Biochemist: The target is a Nudix hydrolase domain-containing protein from Listeriaceae: MKPVIPAVKAVIVKDGKFLVLRKQGMTEEIYELPGGKMNFGETHGEALFREVYEETKLQVQPFILYDTFENFQPDYQITGVIYLVEMPADQTIILSDEHRDYQFLPLEKESLAVIDLVFSSRMERWDFEAIKSFMKK

The starting minibinder is: GAELIALRVDLLIKQANITLSPEYKKALRILGQLVEKYKIQVPGEDVSVDEVFNQLKEKGTEEDRKLVNFFKEEAEKDKKIRNIIRRLFDFVIN

A model of the two together, with the target as the first chain:
């Protein structure tokens, strides 16, 4: 039986931009959102905090549950949720060995050209001006 | 095999939320079949599209090279197409 694996991802927003990570060994200029697979017994918030901390040393909490995504692979499928999250103040990004670099990309459709289709296919329908207004409060 | 490659192409197109002609889809399926036929191997966790293209051109026939050159140009013009090809190659190789 092929598993369906739950995951959480974050769009971490700072000053109208969002954080993206490139996997170690990724030779194409293709980025993913921070986050990952949930462990048994975790809430979405616990999984999000753990995964983002492991990847970046950032301490984040869910803010807005914004969208879902799917990732279909030959031997498994991932089903997940995407949170909007505020970049925590005065924290420094320290990547784990799983990622080779990171960027802050503008919250704009043009940025989606370098984001994996798993996420960009959802994000293409987003109202980025509304998101930026929302996150500024 | 050919059936799994065809299903994967359809899935990738659906996930990208684009429309491609039946002829374009058939060409993508053939591209994936060439990767399987020539047993292409690429090191690392992700698949380098350009490295796969280079190996296919080296190992393939003249007809195979025409197809590879077509998709190399398509991937340079359209990053969605490039990402579909990358994911197709990853599926067949891994």
């Amino acid at each position: 039986m092929k598993p369906v694996i739950p995951a959480v991802k974050a769009v971490i927003v700072k000053d109208g931009k969002f954080l993206v990570l490139r996997k170690q060994g990724m030779t194409e200029e293709i980025y993913e959102l921070p986050g990952g697979k949930m462990n048994f017994g975790e809430t979405h918030g616990e999984a999000l905090f753990r995964e983002v901390y492991e990847e970046t040393k950032l301490q984040v909490q869910p803010f807005i549950l914004y969208d879902t995504f799917e990732n279909f692979q030959p031997d498994y499928q991932i089903t997940g949720v995407i949170y909007l999250v505020e970049m925590p103040a005065d924290q420094t990004i320290i990547l784990s060995d799983e990622h080779r670099d990171y960027q802050f990309l503008p919250l704009e459709k043009e940025s989606l050209a370098v984001i994996d289709l798993v996420f960009s296919s959802r994000m293409e329908r987003w109202d980025f001006e509304a998101i930026k207004s929302f996150m500024k409060k | 095999g050919a059936e799994l490659i065809a299903l994967r192409v359809d899935l990738l197109i659906k996930q990208a939320n684009i429309t491609l002609s039946p002829e374009y889809k058939k060409a993508l399926r053939i591209l994936g079949q060439l990767v399987e036929k020539y047993k292409i191997q690429v090191p690392g966790e992700d698949v380098s599209v350009d490295e796969v293209f280079n190996q296919l051109k080296e190992k393939g026939t003249e007809e195979d090279r025409k197809l590879v050159n077509f998709f190399k140009e398509e991937a340079e013009k359209d990053k969605k197409i490039r990402n579909i090809i990358r994911r197709l190659f990853d599926f067949v190789i891994n």

Structural biologist: All structures and outcomes here come from computation, not from an assay.

Biochemist: Binder Arg86, in helix 5, lies against target Glu28 and forms a salt bridge with Asp116. Is Arg86 to Leu predicted to bind more strongly?

Structural biologist: Yes, it appears to, and this becomes the working design. Leucine gives up the salt bridge but touches target Glu28 and Met26, while binder Asp46 leaves Met26. Nonpolar contact probably suits this spot.

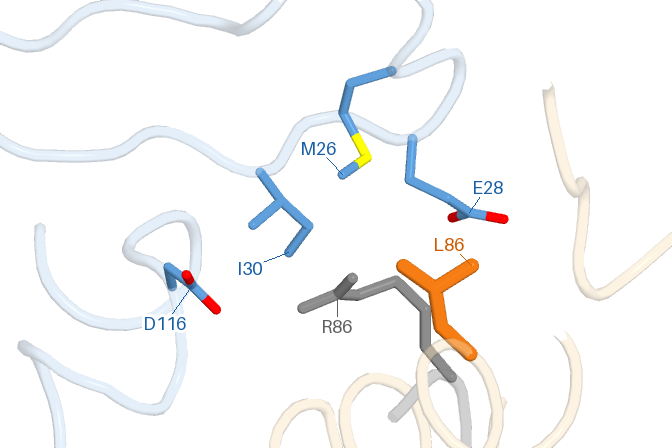
Arg86 to Leu, with the old side chain gray, the new one orange, and target Met26, Glu28, Ile30 and Asp116 blue. Here and below, any dashes link polar atoms that lie close in one sampled model; the text follows the consensus of the predictions, so the two can differ.

Biochemist: Binder Ser48, in a loop, grazes target Glu28. Does Ser48 to Asp help, hurt or do neither?

Structural biologist: It is predicted to hurt badly and is dropped. No reliable binding arrangement emerges, so charge repulsion from target Glu28 is only a guess.

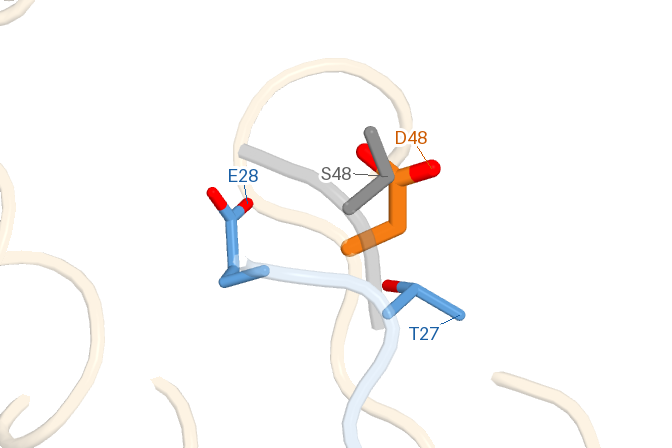
Ser48 to Asp, beside target Thr27 and Glu28.

Biochemist: Binder Asn83, in helix 5, rests on target Leu117. How does Asn83 to Gln affect affinity?

Structural biologist: Predicted affinity increases greatly, and the substitution is kept. Glutamine contacts target Ile30, Asp116 and Leu117 and hydrogen-bonds to the backbone of Ile115 and Leu117. Its extra methylene likely brings the amide within reach of that backbone.

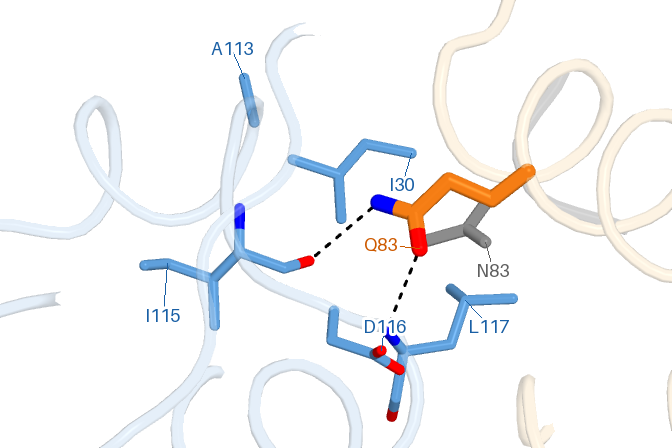
Asn83 to Gln, with target Ile30, Ile115, Asp116 and Leu117.

Biochemist: Binder Arg87, also in helix 5, makes a salt bridge with target Asp116. Would Arg87 to His give a stronger or weaker binder?

Structural biologist: Neither; the prediction is comparable, and arginine stays. Histidine hydrogen-bonds to the same aspartate, perhaps compensating for the lost salt bridge.

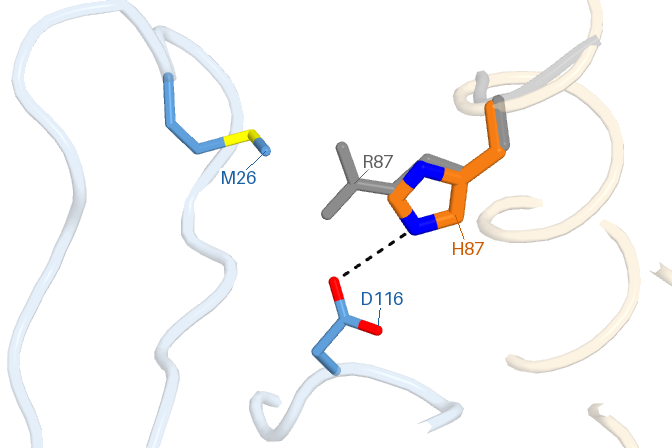
Arg87 to His, near target Met26 and Asp116.

Biochemist: Binder loop residue Asn17 brushes target Ser121 and Glu124, while binder Leu86 meets target Met26 and Glu28. What follows from Asn17 to Gly with Leu86 to Phe?

Structural biologist: Essentially unaltered predicted binding, so the pair is set aside. Glycine has no lasting target contact, and phenylalanine adds target Ile30. Binder Val47 gains a backbone hydrogen bond to target Thr27, and binder Val49 settles against target Glu28. The substitutions could be offsetting or both minor.

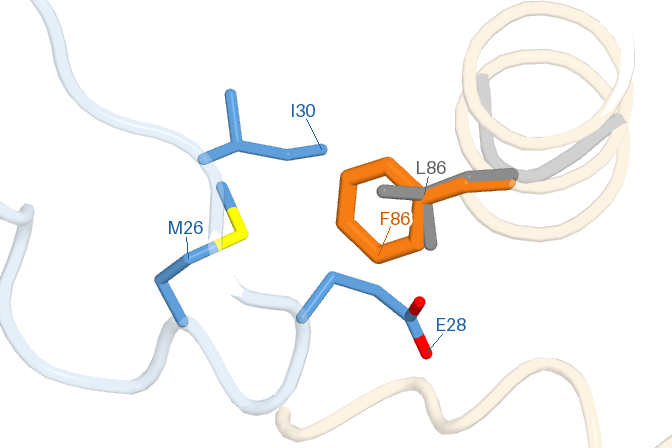
Leu86 to Phe, with target Met26, Glu28 and Ile30.

Biochemist: Binder loop residue Asp46 sits against target Gly25. Is Asp46 to Asn expected to bind more strongly?

Structural biologist: No, it appears comparable, and aspartate stays. Asparagine touches target Gly25 and Thr27. The side chains are similar in shape, suggesting that the charge matters little here.

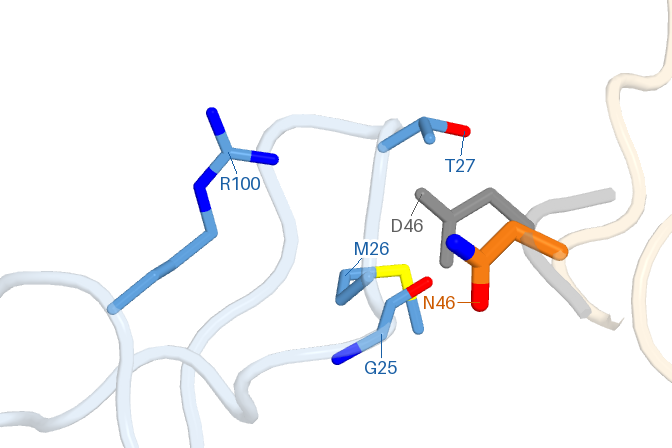
Asp46 to Asn, near target Gly25, Met26, Thr27 and Arg100.

Biochemist: Binder Gln15, in helix 1, hydrogen-bonds to the backbone of target Glu70 and Phe72 and nestles among Phe72, Leu117 and Val118. Its own backbone bonds to target Ser121. How do you rate Gln15 to Arg?

Structural biologist: It hurts predicted binding severely, so glutamine stays. Arginine pairs with target Asp116 but retains only Val118 of the old contacts. Binder Ala16 loses target Leu117, though binder Arg8 gains a hydrogen bond to target Gln73. A salt bridge apparently cannot replace a well-fitted amide.

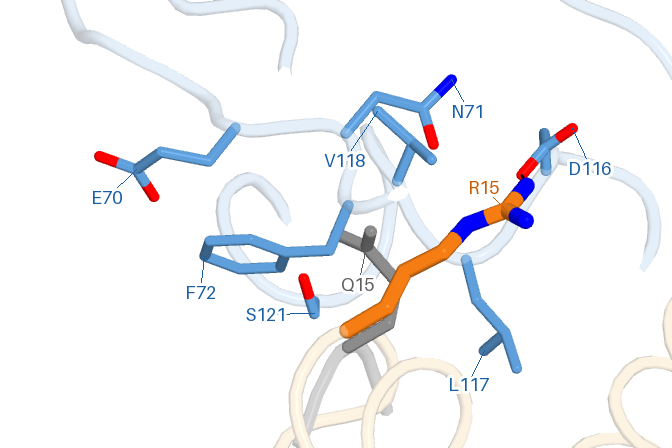
Gln15 to Arg, with target Glu70, Phe72, Asp116, Leu117 and Val118.

Biochemist: Binder Leu11, in helix 1, covers target Phe72, Gln73 and Pro74, and binder Arg87 pairs with target Asp116. Is Leu11 to Trp with Arg87 to Asn stronger or weaker?

Structural biologist: Much weaker in the prediction, and neither is kept. Tryptophan loses target Phe72, while asparagine abandons the salt bridge and merely skims target Leu117. Binder Leu7 and Leu86 lose target Pro74 and Met26, respectively. Excess bulk, the missing aspartate interaction or both could be responsible.

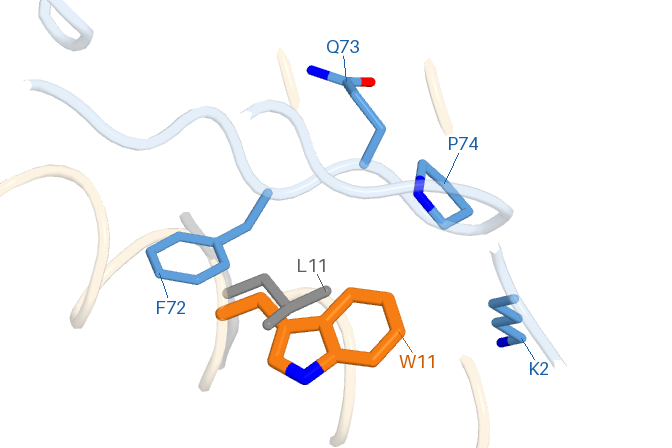
Leu11 to Trp, beside target Phe72, Gln73 and Pro74.

Biochemist: Binder Leu86 still touches target Met26 and Glu28, and binder Arg87 still pairs with target Asp116. Summarise the consequence of Leu86 to Phe with Arg87 to His.

Structural biologist: Enhanced predicted binding, and both enter the working design. Phenylalanine adds target Ile30, histidine hydrogen-bonds to target Asp116, and binder Asp46 regains contacts with target Met26 and Thr27. Histidine alone was neutral, as was phenylalanine alongside Gly17, so the benefit may depend on the combination.

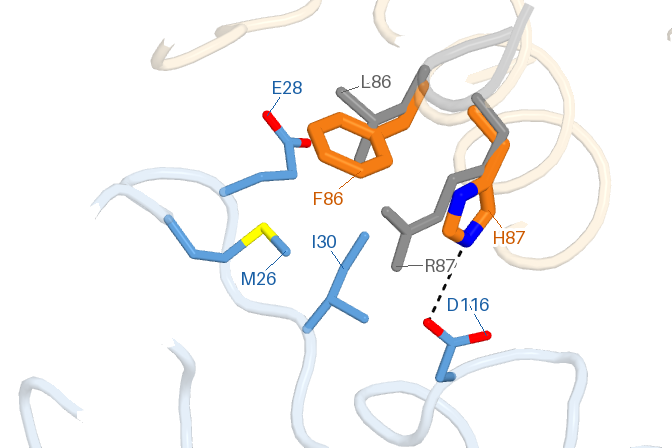
Leu86 to Phe and Arg87 to His, with target Met26, Glu28, Ile30 and Asp116.

Biochemist: Binder Gln15 bridges the target's Phe72 strand and Leu117 helix. Binder Lys80, in helix 5, touches target Leu117 and forms a salt bridge with Glu124. Is Gln15 to Gly with Lys80 to Tyr predicted to bind more strongly?

Structural biologist: No, it appears far weaker and is discarded. Glycine keeps only the backbone bond to target Ser121, and tyrosine makes just a hydrogen bond to target Glu124. Removing the glutamine side chain is plausibly costly, but the lysine's loss may contribute.

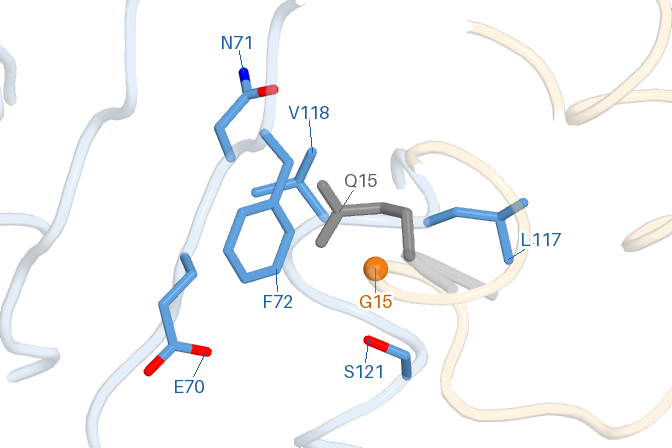
Gln15 to Gly, with target Glu70, Phe72, Leu117, Val118 and Ser121.

Biochemist: Binder Gln83 contacts target Ile30, Asp116 and Leu117 and bonds to the backbone of Ile115 and Leu117. Does Gln83 to Trp help, hurt or do neither?

Structural biologist: It hurts predicted binding greatly, so glutamine remains. Tryptophan hydrogen-bonds to target Asp116 and touches Leu117, but loses Ile30 and the backbone bonds. Binder Gln15 and Ala16 also lose target Leu117, suggesting that the large ring disturbs the surrounding fit.

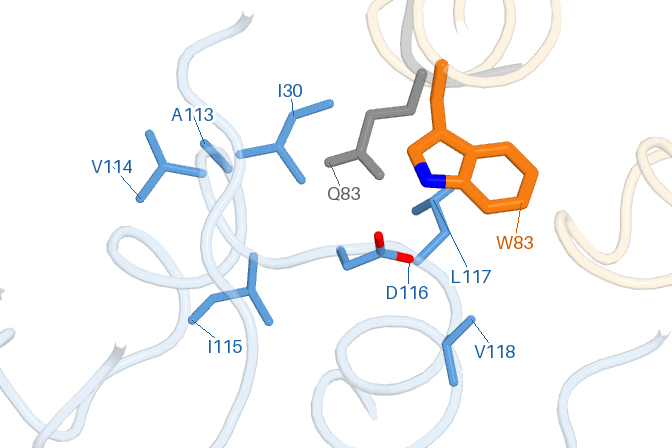
Gln83 to Trp, among target Ile30, Ile115, Asp116 and Leu117.

Biochemist: Binder Gln15 bonds to the backbone of target Glu70 and Phe72. Binder Val49, in helix 3, holds target Glu28 through packing and a backbone hydrogen bond. Evaluate Gln15 to Asp with Val49 to Leu.

Structural biologist: Computed affinity decreases, and the working design stands. Aspartate keeps the bond to target Phe72 and touches Asn71, but loses Glu70 and Leu117. Leucine touches target Glu28 without the hydrogen bond, and binder Asp46 loses its bonds to target Thr27. Either substitution could explain the decline.

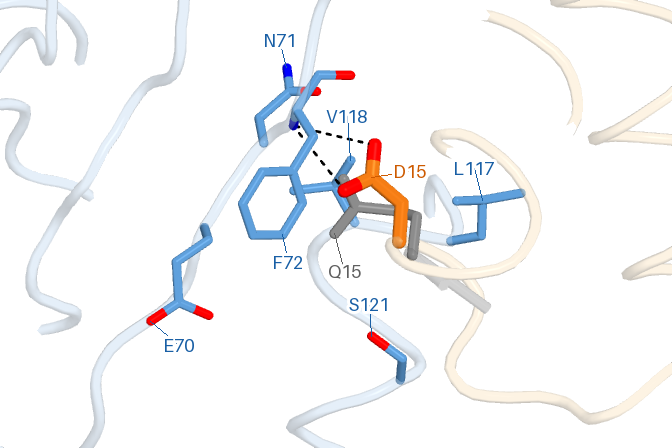
Gln15 to Asp, with target Glu70, Asn71, Phe72 and Leu117.

Biochemist: Binder Lys79, in helix 5, scarcely reaches target Ala113. Would Lys79 to Arg be stronger or weaker?

Structural biologist: Neither, as modelled, and lysine stays. Arginine makes the same faint contact, so this exchange of positive side chains probably changes little.

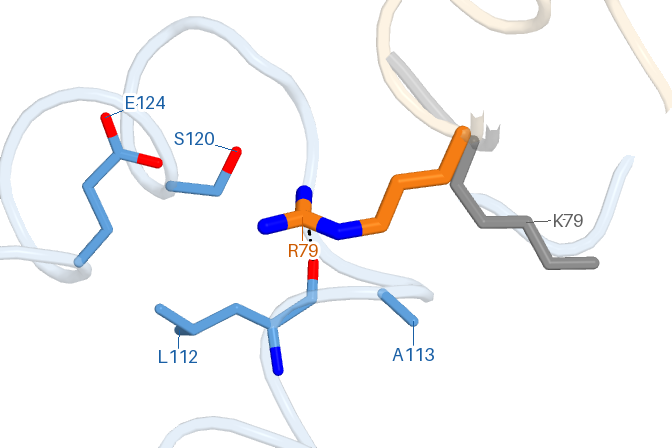
Lys79 to Arg, near target Leu112, Ala113, Ser120 and Glu124.

Biochemist: Binder Asp46 lies along target Gly25, Met26 and Thr27, hydrogen-bonding to the last. Its loop neighbour Val47 grazes target Glu28. What follows from Asp46 to Leu with Val47 to Asn?

Structural biologist: Reduced predicted binding, so both are dropped. Leucine only brushes target Met26, and binder Val49 loses its packing against target Glu28. Binder Asn47 does hydrogen-bond to target Gly25, Thr27 and Glu28, largely through backbone atoms, and binder Ser48 and Lys79 gain polar contacts. These gains seemingly fail to repay the losses.

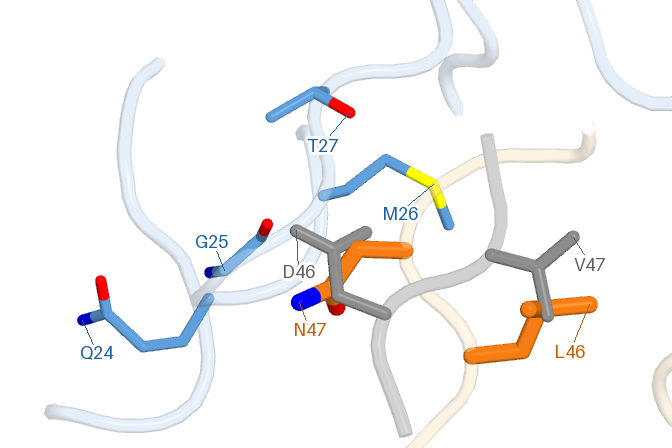
Asp46 to Leu and Val47 to Asn, beside target Gln24, Gly25, Met26 and Thr27.

Biochemist: Binder Ile84, in helix 5, lightly touches target Leu117. How do you rate Ile84 to Tyr?

Structural biologist: It is predicted to hurt, and isoleucine stays. Tyrosine's contact is equally slight, while binder Gln15 loses target Leu117. The cost may therefore be indirect.

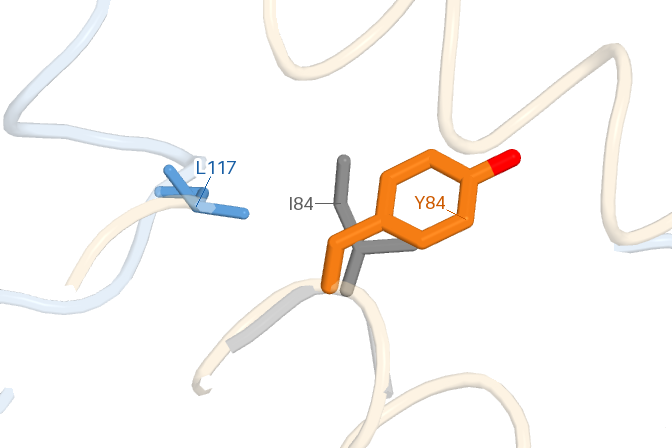
Ile84 to Tyr, beside target Leu117.

Biochemist: Binder Lys79 still just skims target Ala113. How does Lys79 to Phe affect affinity?

Structural biologist: No discernible effect is predicted, so lysine remains. The ring does settle against target Ala113, but that small surface presumably offers little.

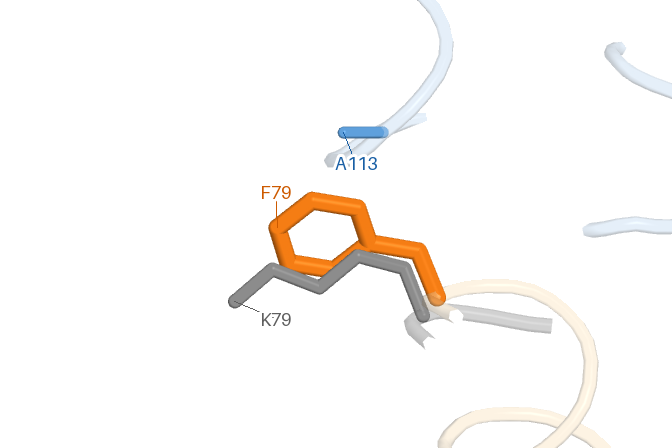
Lys79 to Phe, beside target Ala113.

Biochemist: Which design is best overall?

Structural biologist: The one carrying Asn83 to Gln, Arg86 to Phe and Arg87 to His, which is predicted to bind far better than the start: GAELIALRVDLLIKQANITLSPEYKKALRILGQLVEKYKIQVPGEDVSVDEVFNQLKEKGTEEDRKLVNFFKEEAEKDKKIRQIIFHLFDFVIN

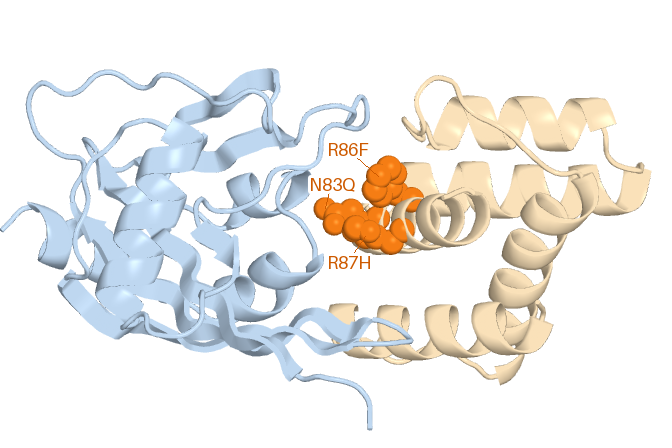
The final complex, with the target pale blue, the binder pale orange and side chains that differ from the start as orange spheres.

Biochemist: What does this target want from a binder?

Structural biologist: The predictions favor glutamine at binder positions 15 and 83, each hydrogen-bonding to target backbone while resting against target Leu117. They favor a hydrophobic residue at 86, facing target Met26 and Ile30, and a partner for target Asp116 at 87, with phenylalanine and histidine the best pairing tried.

They also support keeping binder Leu11 against target Phe72, a small polar residue at 46 and valine at 49, although the setbacks there involve paired substitutions. Binder position 79 tolerates both arginine and phenylalanine. The predictions argue against aspartate at 48, bulky aromatics at 83 or 84, and replacing Gln15, even in exchange for a salt bridge.